A nanobody against bacterial ribosomal protein bL17

An aspartate in a short loop between two helices is the landmark of this site, an acidic residue among several arginines. The target is bL17, a protein of the bacterial large ribosomal subunit, and the binder is a 123-residue nanobody. Every structure and binding outcome here is computed, not measured.

Target sequence: MRHHVKGRNFGRTKDQRTALLRSLARSLVIHERISTTEAKAKELRPIIEKLVTRARTDTVANRRLVSARLGGDDAATVKLFNTIAPRFAERAGGYTRIVKRSKIALDGRKLAYIAFVN

Starting binder: EVQLLESGGGEVQPGGSLRLSCAASGFTLSDYRMSWYRQAPGKQREWVSTITFLGYIAYAESVKGRFTISRDNAKNTLYLQMSSLRAEDTAVYYCAKSRNSPFSSGVGGRLYWGQGTLVTVKP

A model of the two together, with the target as the first chain:
Amino acid sequence: MRHHVKGRNFGRTKDQRTALLRSLARSLVIHERISTTEAKAKELRPIIEKLVTRARTDTVANRRLVSARLGGDDAATVKLFNTIAPRFAERAGGYTRIVKRSKIALDGRKLAYIAFVN
Amino acid sequence: EVQLLESGGGEVQPGGSLRLSCAASGFTLSDYRMSWYRQAPGKQREWVSTITFLGYIAYAESVKGRFTISRDNAKNTLYLQMSSLRAEDTAVYYCAKSRNSPFSSGVGGRLYWGQGTLVTVKP
């Protein structure tokens, strides 16, 4: 990854970044721990934490909002509402941690884990 | 107005079983996400199990296969059937109701909590 710069393609970069972050968010919800670059993990953290905060309030409206944010992913939405959010009932943020890896990607980028805290 | 009244706790030997009940009043139990939490002495309250207003059920990994959440909508009562109890299951168990109805908007805060019922699994 992963700034691929083309001439007039600034909007494509934003679209690609949005799709990637959505995919990473889905993966994090399903697996509760993922590895990615440190930069992407830091960018993902506020996105996922807002979704957890929303999921603590289990309503039809919030399920629809979160599902839309996850690209219509029913399995990830269900897990976020049913399993992940209840763990944080008395916590106001701080649902994830980022841990730097010693391993570096083939392209030289720093890697990290991002995971839900226990 | 909203009341949650847990019962069914007690002392039990390792490997034993208990059924906890949470009688709800002031609301229709099946309309809300309902959960069981527990708090061991000196520990933070931890999530145990949830049944959602849509009927989905989830369990904490530590209790999967041993605990079963259910509800009886006619009696407006939530249950937690516990089996294969271990010493680490010793805790006060709390019934909890989500704050917002399923058709409200916004981000709600705190859960409504019952008084708790003590489960002691003898060493």

Numbering is sequential along each chain, not by an antibody scheme. At the start, the binder's CDR1 and CDR2 meet that aspartate, target D58, while CDR3 runs along the same loop and its flanking helices. Framework residues of the binder cover the stretch from target T83 to E90. Each variant is made from the best design so far, the baseline, and compared with it.

1. If Y56→E is made in CDR2, predicted binding improves greatly. The tyrosine only grazes target R63 and N82, whereas the glutamate forms a salt bridge with the first and a hydrogen bond with the second. A carboxylate presumably suits this pair of donors, one positively charged, better than a loosely placed ring. This variant becomes the baseline.

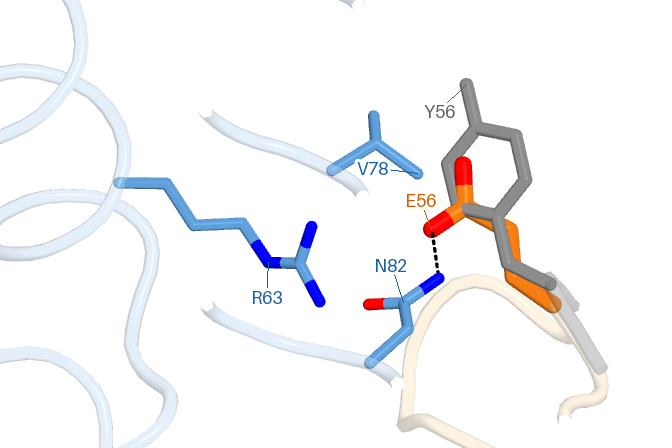
Y56→E beside target R63, V78 and N82, with the old side chain gray, the new one orange and target residues blue. Dashes in these pictures mark polar contacts in a single prediction; the text counts only contacts that most of the models share.

2. The S98→D variant, in CDR3, is computed to be detrimental. The serine has no consistent contact with the target, and the aspartate gains a hydrogen bond to the backbone of target D58. The contacts do not explain the decline, and an extra hydrogen bond is evidently no guarantee of a better design. The baseline stays.

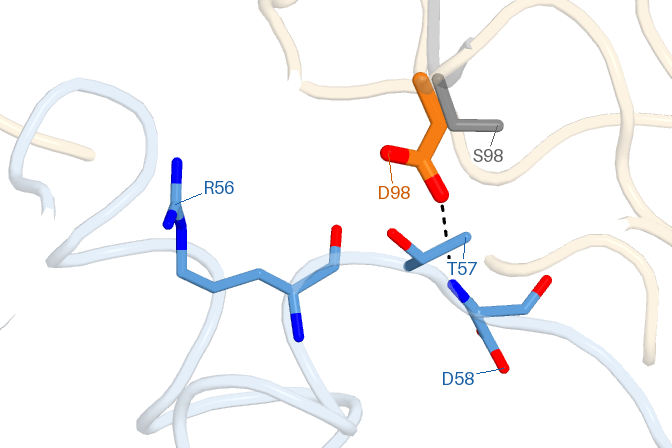
S98→D with target R56, T57 and D58.

3. For this binder, A58→N with P102→T is predicted to hinder binding severely. In the baseline, A58 of CDR2 rests against target N82, and P102 of CDR3 shares a main-chain hydrogen bond with target V60. The variant cannot be placed reliably, so there are no new contacts to read. Crowding at position 58 or a looser CDR3 could contribute, but this pair does not separate them.

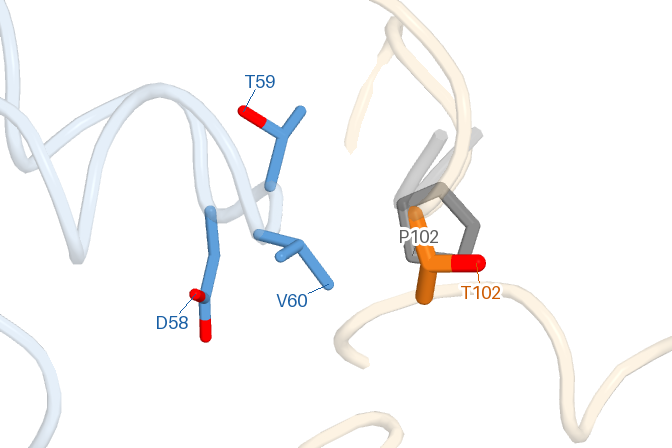
P102→T with target D58, T59 and V60.

4. The model's output for R33→T with V107→P is greatly impaired binding. R33 of CDR1 hydrogen-bonds to the backbone of target A55, R56 and F81 and lies against target D58, while V107 of CDR3 leans on target R54. No dependable pose emerges. Threonine is probably too short to replace the arginine, and proline may distort CDR3, though neither can be blamed alone.

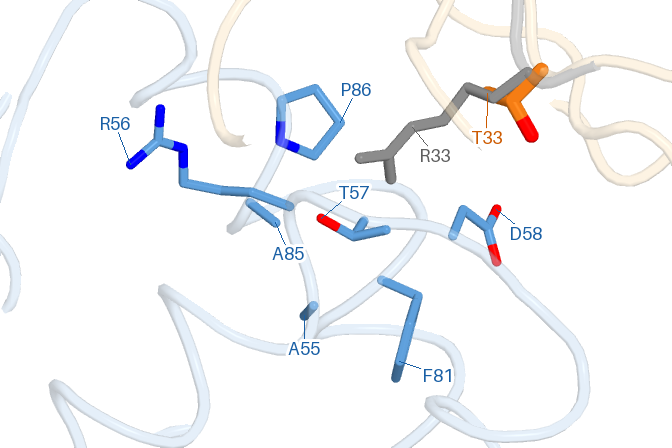
R33→T, laid onto the earlier design's pose, with target A55, R56, T57, D58, F81, A85 and P86.

5. With R33→H and A58→L, the binder is expected to hold the target far less avidly. The changes affect the arginine's three backbone partners and the alanine's contact with target N82, and the resulting placement is uncertain. Histidine lacks arginine's reach, and leucine needs more room than alanine, so either or both could be responsible.

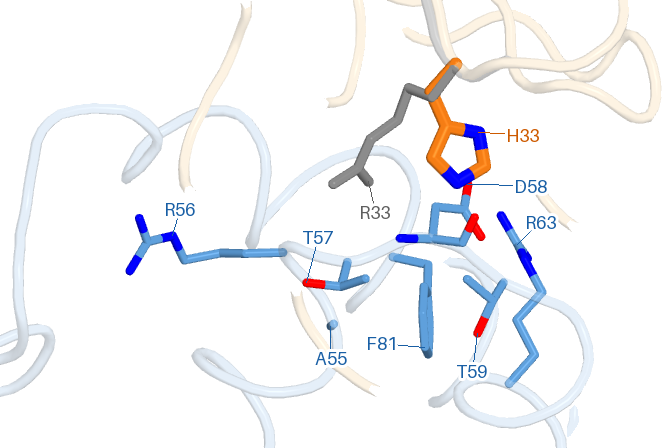
R33→H, superposed on the earlier design's pose, with target A55, R56, T57, D58, T59, R63 and F81.

6. Taken alone, P102→T underperforms the baseline in the prediction. The main-chain bond to target V60 goes, and the threonine finds no lasting partner. Binder N100, F103 and V107 also lose their packing against target T57, V60 and R54, respectively. New contacts from binder R33 to target R56 and P86, and a hydrogen bond from the backbone of binder G109 to target R56, do not compensate. Proline restricts backbone rotation, so it probably holds CDR3 in a shape that serves its neighbours.

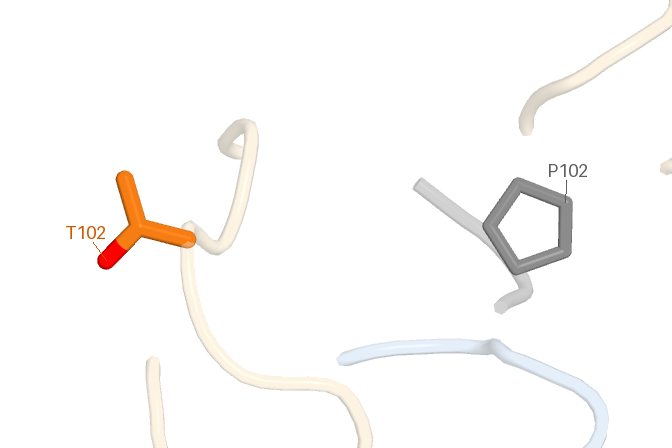
P102→T, with the old binder laid onto the new pose and no target residue near enough to draw.

7. If T52→I and L54→V are made in CDR2, modelled binding is badly compromised. In the baseline, T52 brushes target D58, R63 and N82, and L54 lies along target R63. The variant gives no trustworthy complex. Isoleucine may be too bulky and greasy for that polar corner, and valine may fall short of the arginine, but their effects cannot be told apart.

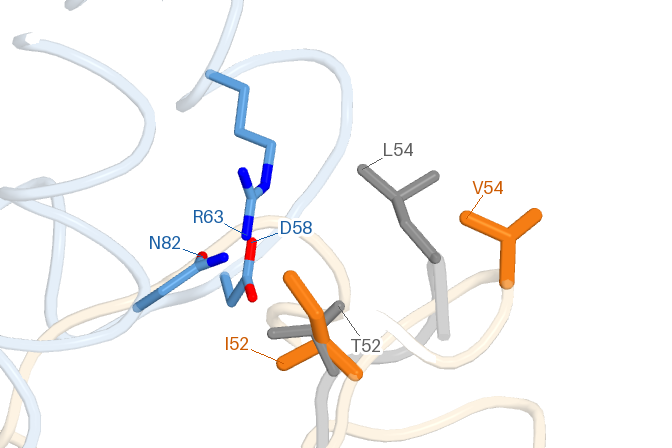
T52→I and L54→V, laid onto the earlier design's pose, with target D58, R63 and N82.

8. The variant combining E56→Y and V107→L is computed to be strongly detrimental. The restored tyrosine rests on target N82 but gives up the hydrogen bond to it and the salt bridge to target R63. The leucine only skims target T57, where valine packs against target R54. Variant 1 suggests that losing the glutamate could account for much of the drop, while the leucine's share is unknown.

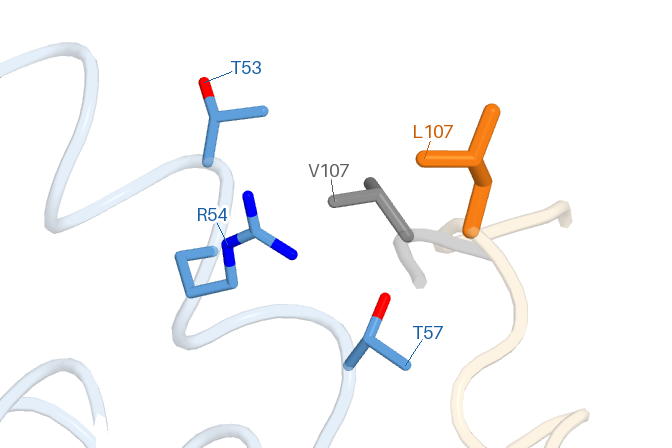
V107→L with target T53, R54 and T57.

9. For this binder, F103→L with V107→E hinders predicted binding. The phenylalanine's packing against target V60 dwindles to a light touch from leucine. The glutamate forms no salt bridge with the valine's partner, target R54, and merely grazes target T57. Binder G106 also loses its backbone hydrogen bond to target N62. Together the changes seem to loosen this stretch of CDR3.

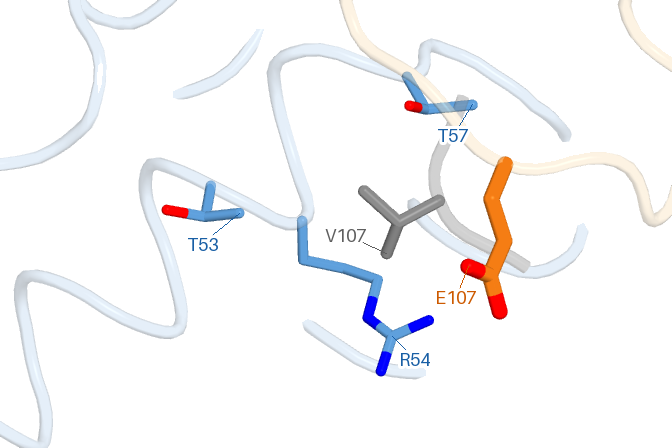
V107→E with target T53, R54 and T57.

10. The model's output for T52→K with P102→H is severely impaired binding. A long, positive side chain replaces a small one near target D58, R63 and N82, and the proline whose backbone pairs with target V60 is removed. With no reliable pose, repulsion from target R63 and a less ordered CDR3 remain only plausible explanations.

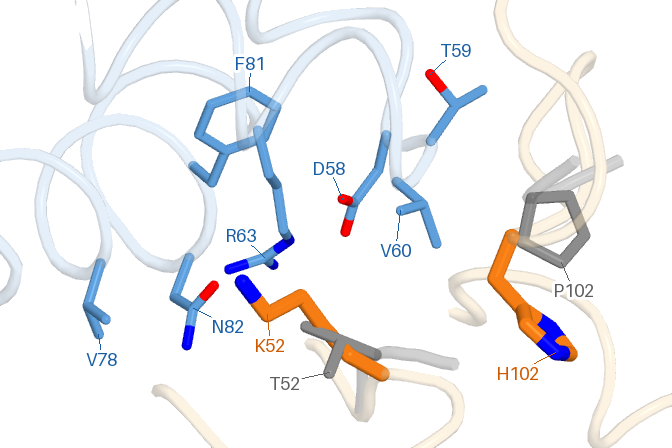
T52→K and P102→H, superposed on the earlier design's pose, with target D58, T59, V60, R63, V78, F81 and N82.

11. With F53→S and V107→P, the binder is expected to bind much less avidly. In the baseline, F53 of CDR2 spreads its ring across target D58, T59 and V60, and V107 meets target R54. The variant's position on the target is unresolved. Serine could hardly cover the same surface, but the proline, also present in variant 4, may carry a cost of its own.

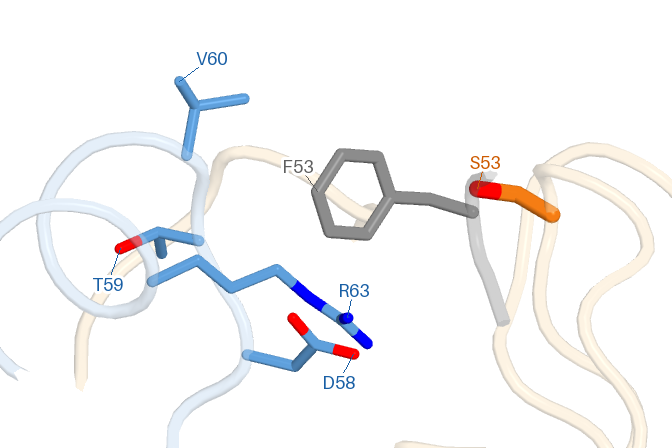
F53→S with target D58, T59, V60 and R63.

12. Taken alone, F53→H falls far below the baseline in the prediction. Histidine keeps none of the phenylalanine's packing across target D58, T59 and V60. The losses spread: binder L54 leaves target R63, binder G106 loses its bond to target N62, and binder V107 leaves target R54. A smaller, more polar ring is apparently not enough, and the phenyl group may help seat both CDR2 and CDR3.

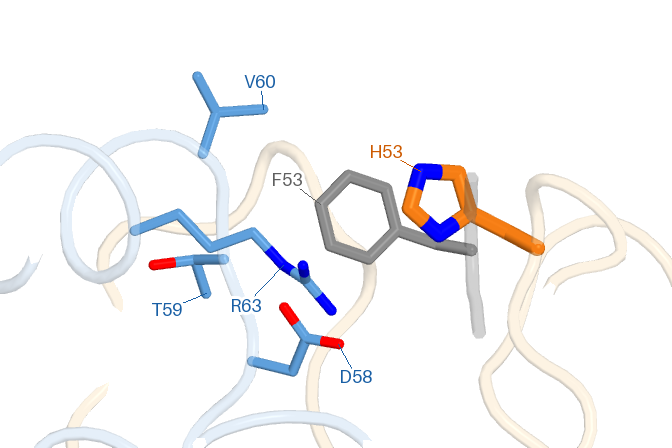
F53→H with target D58, T59, V60 and R63.

13. If N100→G and F103→Y are made in CDR3, predicted binding improves. Locally, contact diminishes: glycine only brushes target T57, where asparagine packs, and tyrosine does not keep the phenylalanine's hold on target V60. Binder G108 also loses its backbone bond to target T57. In exchange, binder R33 packs against target P86, and binder R99 hydrogen-bonds to the backbone of target A89, although it nears the like charge of target R56. The benefit may come from the loop settling differently, with neither change isolated. Both enter the baseline.

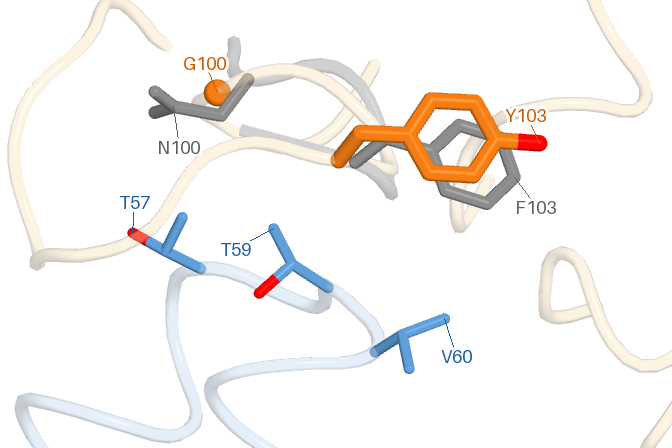
N100→G and F103→Y with target T57, T59 and V60.

14. The R33→A variant is computed to be highly detrimental. In this baseline, the arginine bonds to the backbone of target A55, R56 and F81, packs against target R56, D58 and P86, and forms a salt bridge with target D58. Alanine maintains none of these. The pose shifts, and binder W113 loses a hydrogen bond to target E90. This single change supports the inference that arginine's length and multiple donors tie two parts of the site together.

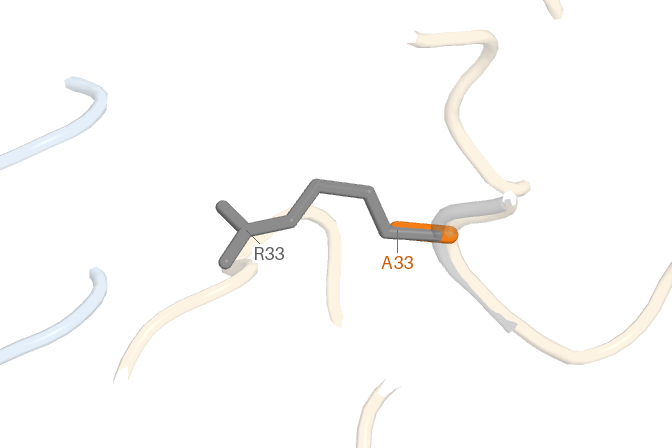
R33→A, with the old binder laid onto the new pose and no target residue within drawing range.

15. For this binder, A58→G with S98→D is predicted to help binding. Glycine only skims target N82 and T83, but binder T50 now packs against target N82 and P86, and binder E56 against target V78. The aspartate lightly touches target R56, where serine has no regular partner. Binder R33 loses its salt bridge to target D58, binder E56 its hydrogen bond to target N82, and binder S104 its backbone bond to target T59. Removing a methyl group may let CDR2 settle closer. Still, although S98→D alone is unfavorable in variant 2, CDR3 has since changed, so the glycine cannot take sole credit. Both changes are carried forward.

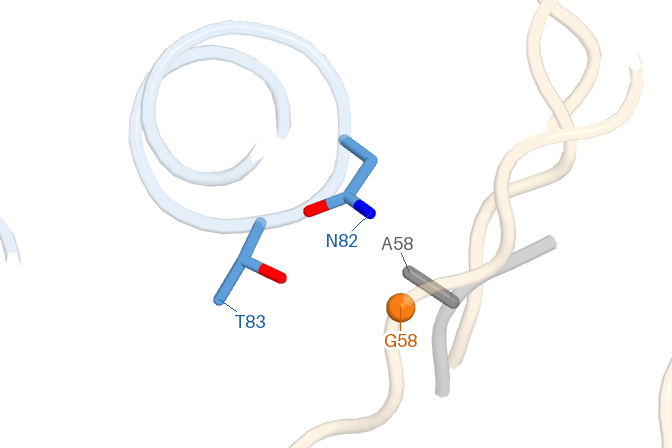
A58→G with target N82 and T83.

16. The model's output for S104→Q with V107→Y is essentially unaltered binding. Glutamine packs against target T59, which serine hardly reaches, and tyrosine keeps the valine's contact with target R54 while adding target T57. Binder R45 gains a salt bridge to target E90, and binder S101 loses a main-chain bond to target D58. The gains and the loss may roughly cancel, and the baseline stays.

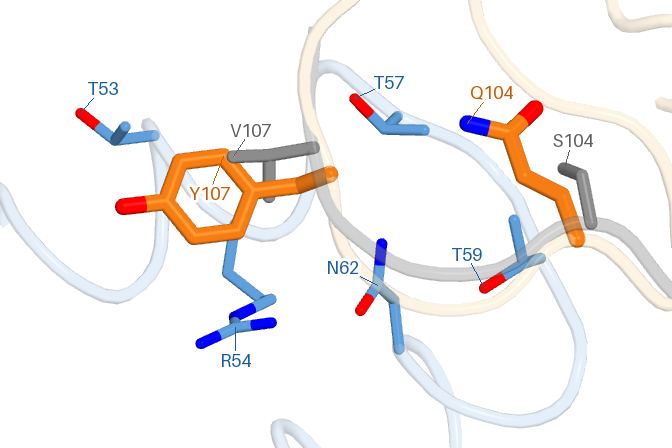
V107→Y and S104→Q with target T53, R54, T57, T59 and N62.

The best design overall is variant 15, carrying Y56→E, A58→G, S98→D, N100→G and F103→Y. It ranks far above the start, and its interface is predicted with confidence.

Final binder: EVQLLESGGGEVQPGGSLRLSCAASGFTLSDYRMSWYRQAPGKQREWVSTITFLGEIGYAESVKGRFTISRDNAKNTLYLQMSSLRAEDTAVYYCAKDRGSPYSSGVGGRLYWGQGTLVTVKP

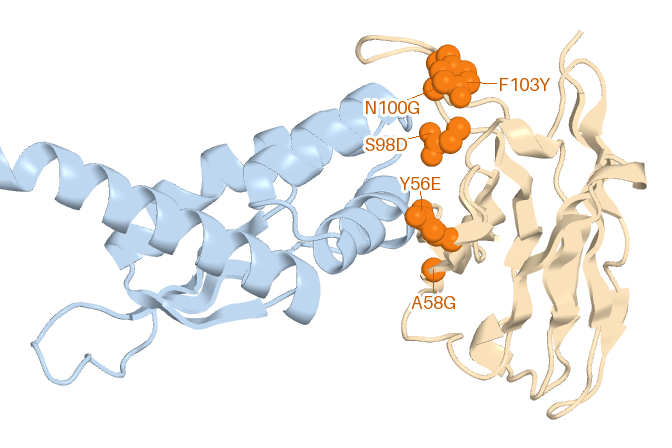
The whole final complex, with the target pale blue, the binder pale orange and side chains that differ from the start as orange spheres.

The predictions favor a binder built around three side chains: arginine at 33 to reach the backbone of target A55, R56 and F81, phenylalanine at 53 to cover target D58 to V60, and glutamate at 56 to pair with target R63. Beside them, the binder's framework residues Y37, W47 and W113 lay aromatic surfaces against the stretch from target T83 to E90, though no variant tests them.

In CDR3, the predictions appear to favor backbone shape over added side-chain contact. Binder R99, S101 and P102 make main-chain bonds with target D58 and V60, and proline is the preferred residue of those tried at 102. Glycines at binder positions 58 and 100 each belong to a favorable pair of changes. At binder position 107, valine keeps contact with target R54, as does tyrosine in the one pairing tried.

The predictions argue against shortening binder R33, putting a smaller polar residue in place of F53, returning E56 to tyrosine, or replacing P102. Larger residues at binder positions 52 and 58, and proline at 107, also look unpromising, although that evidence comes only from combined changes.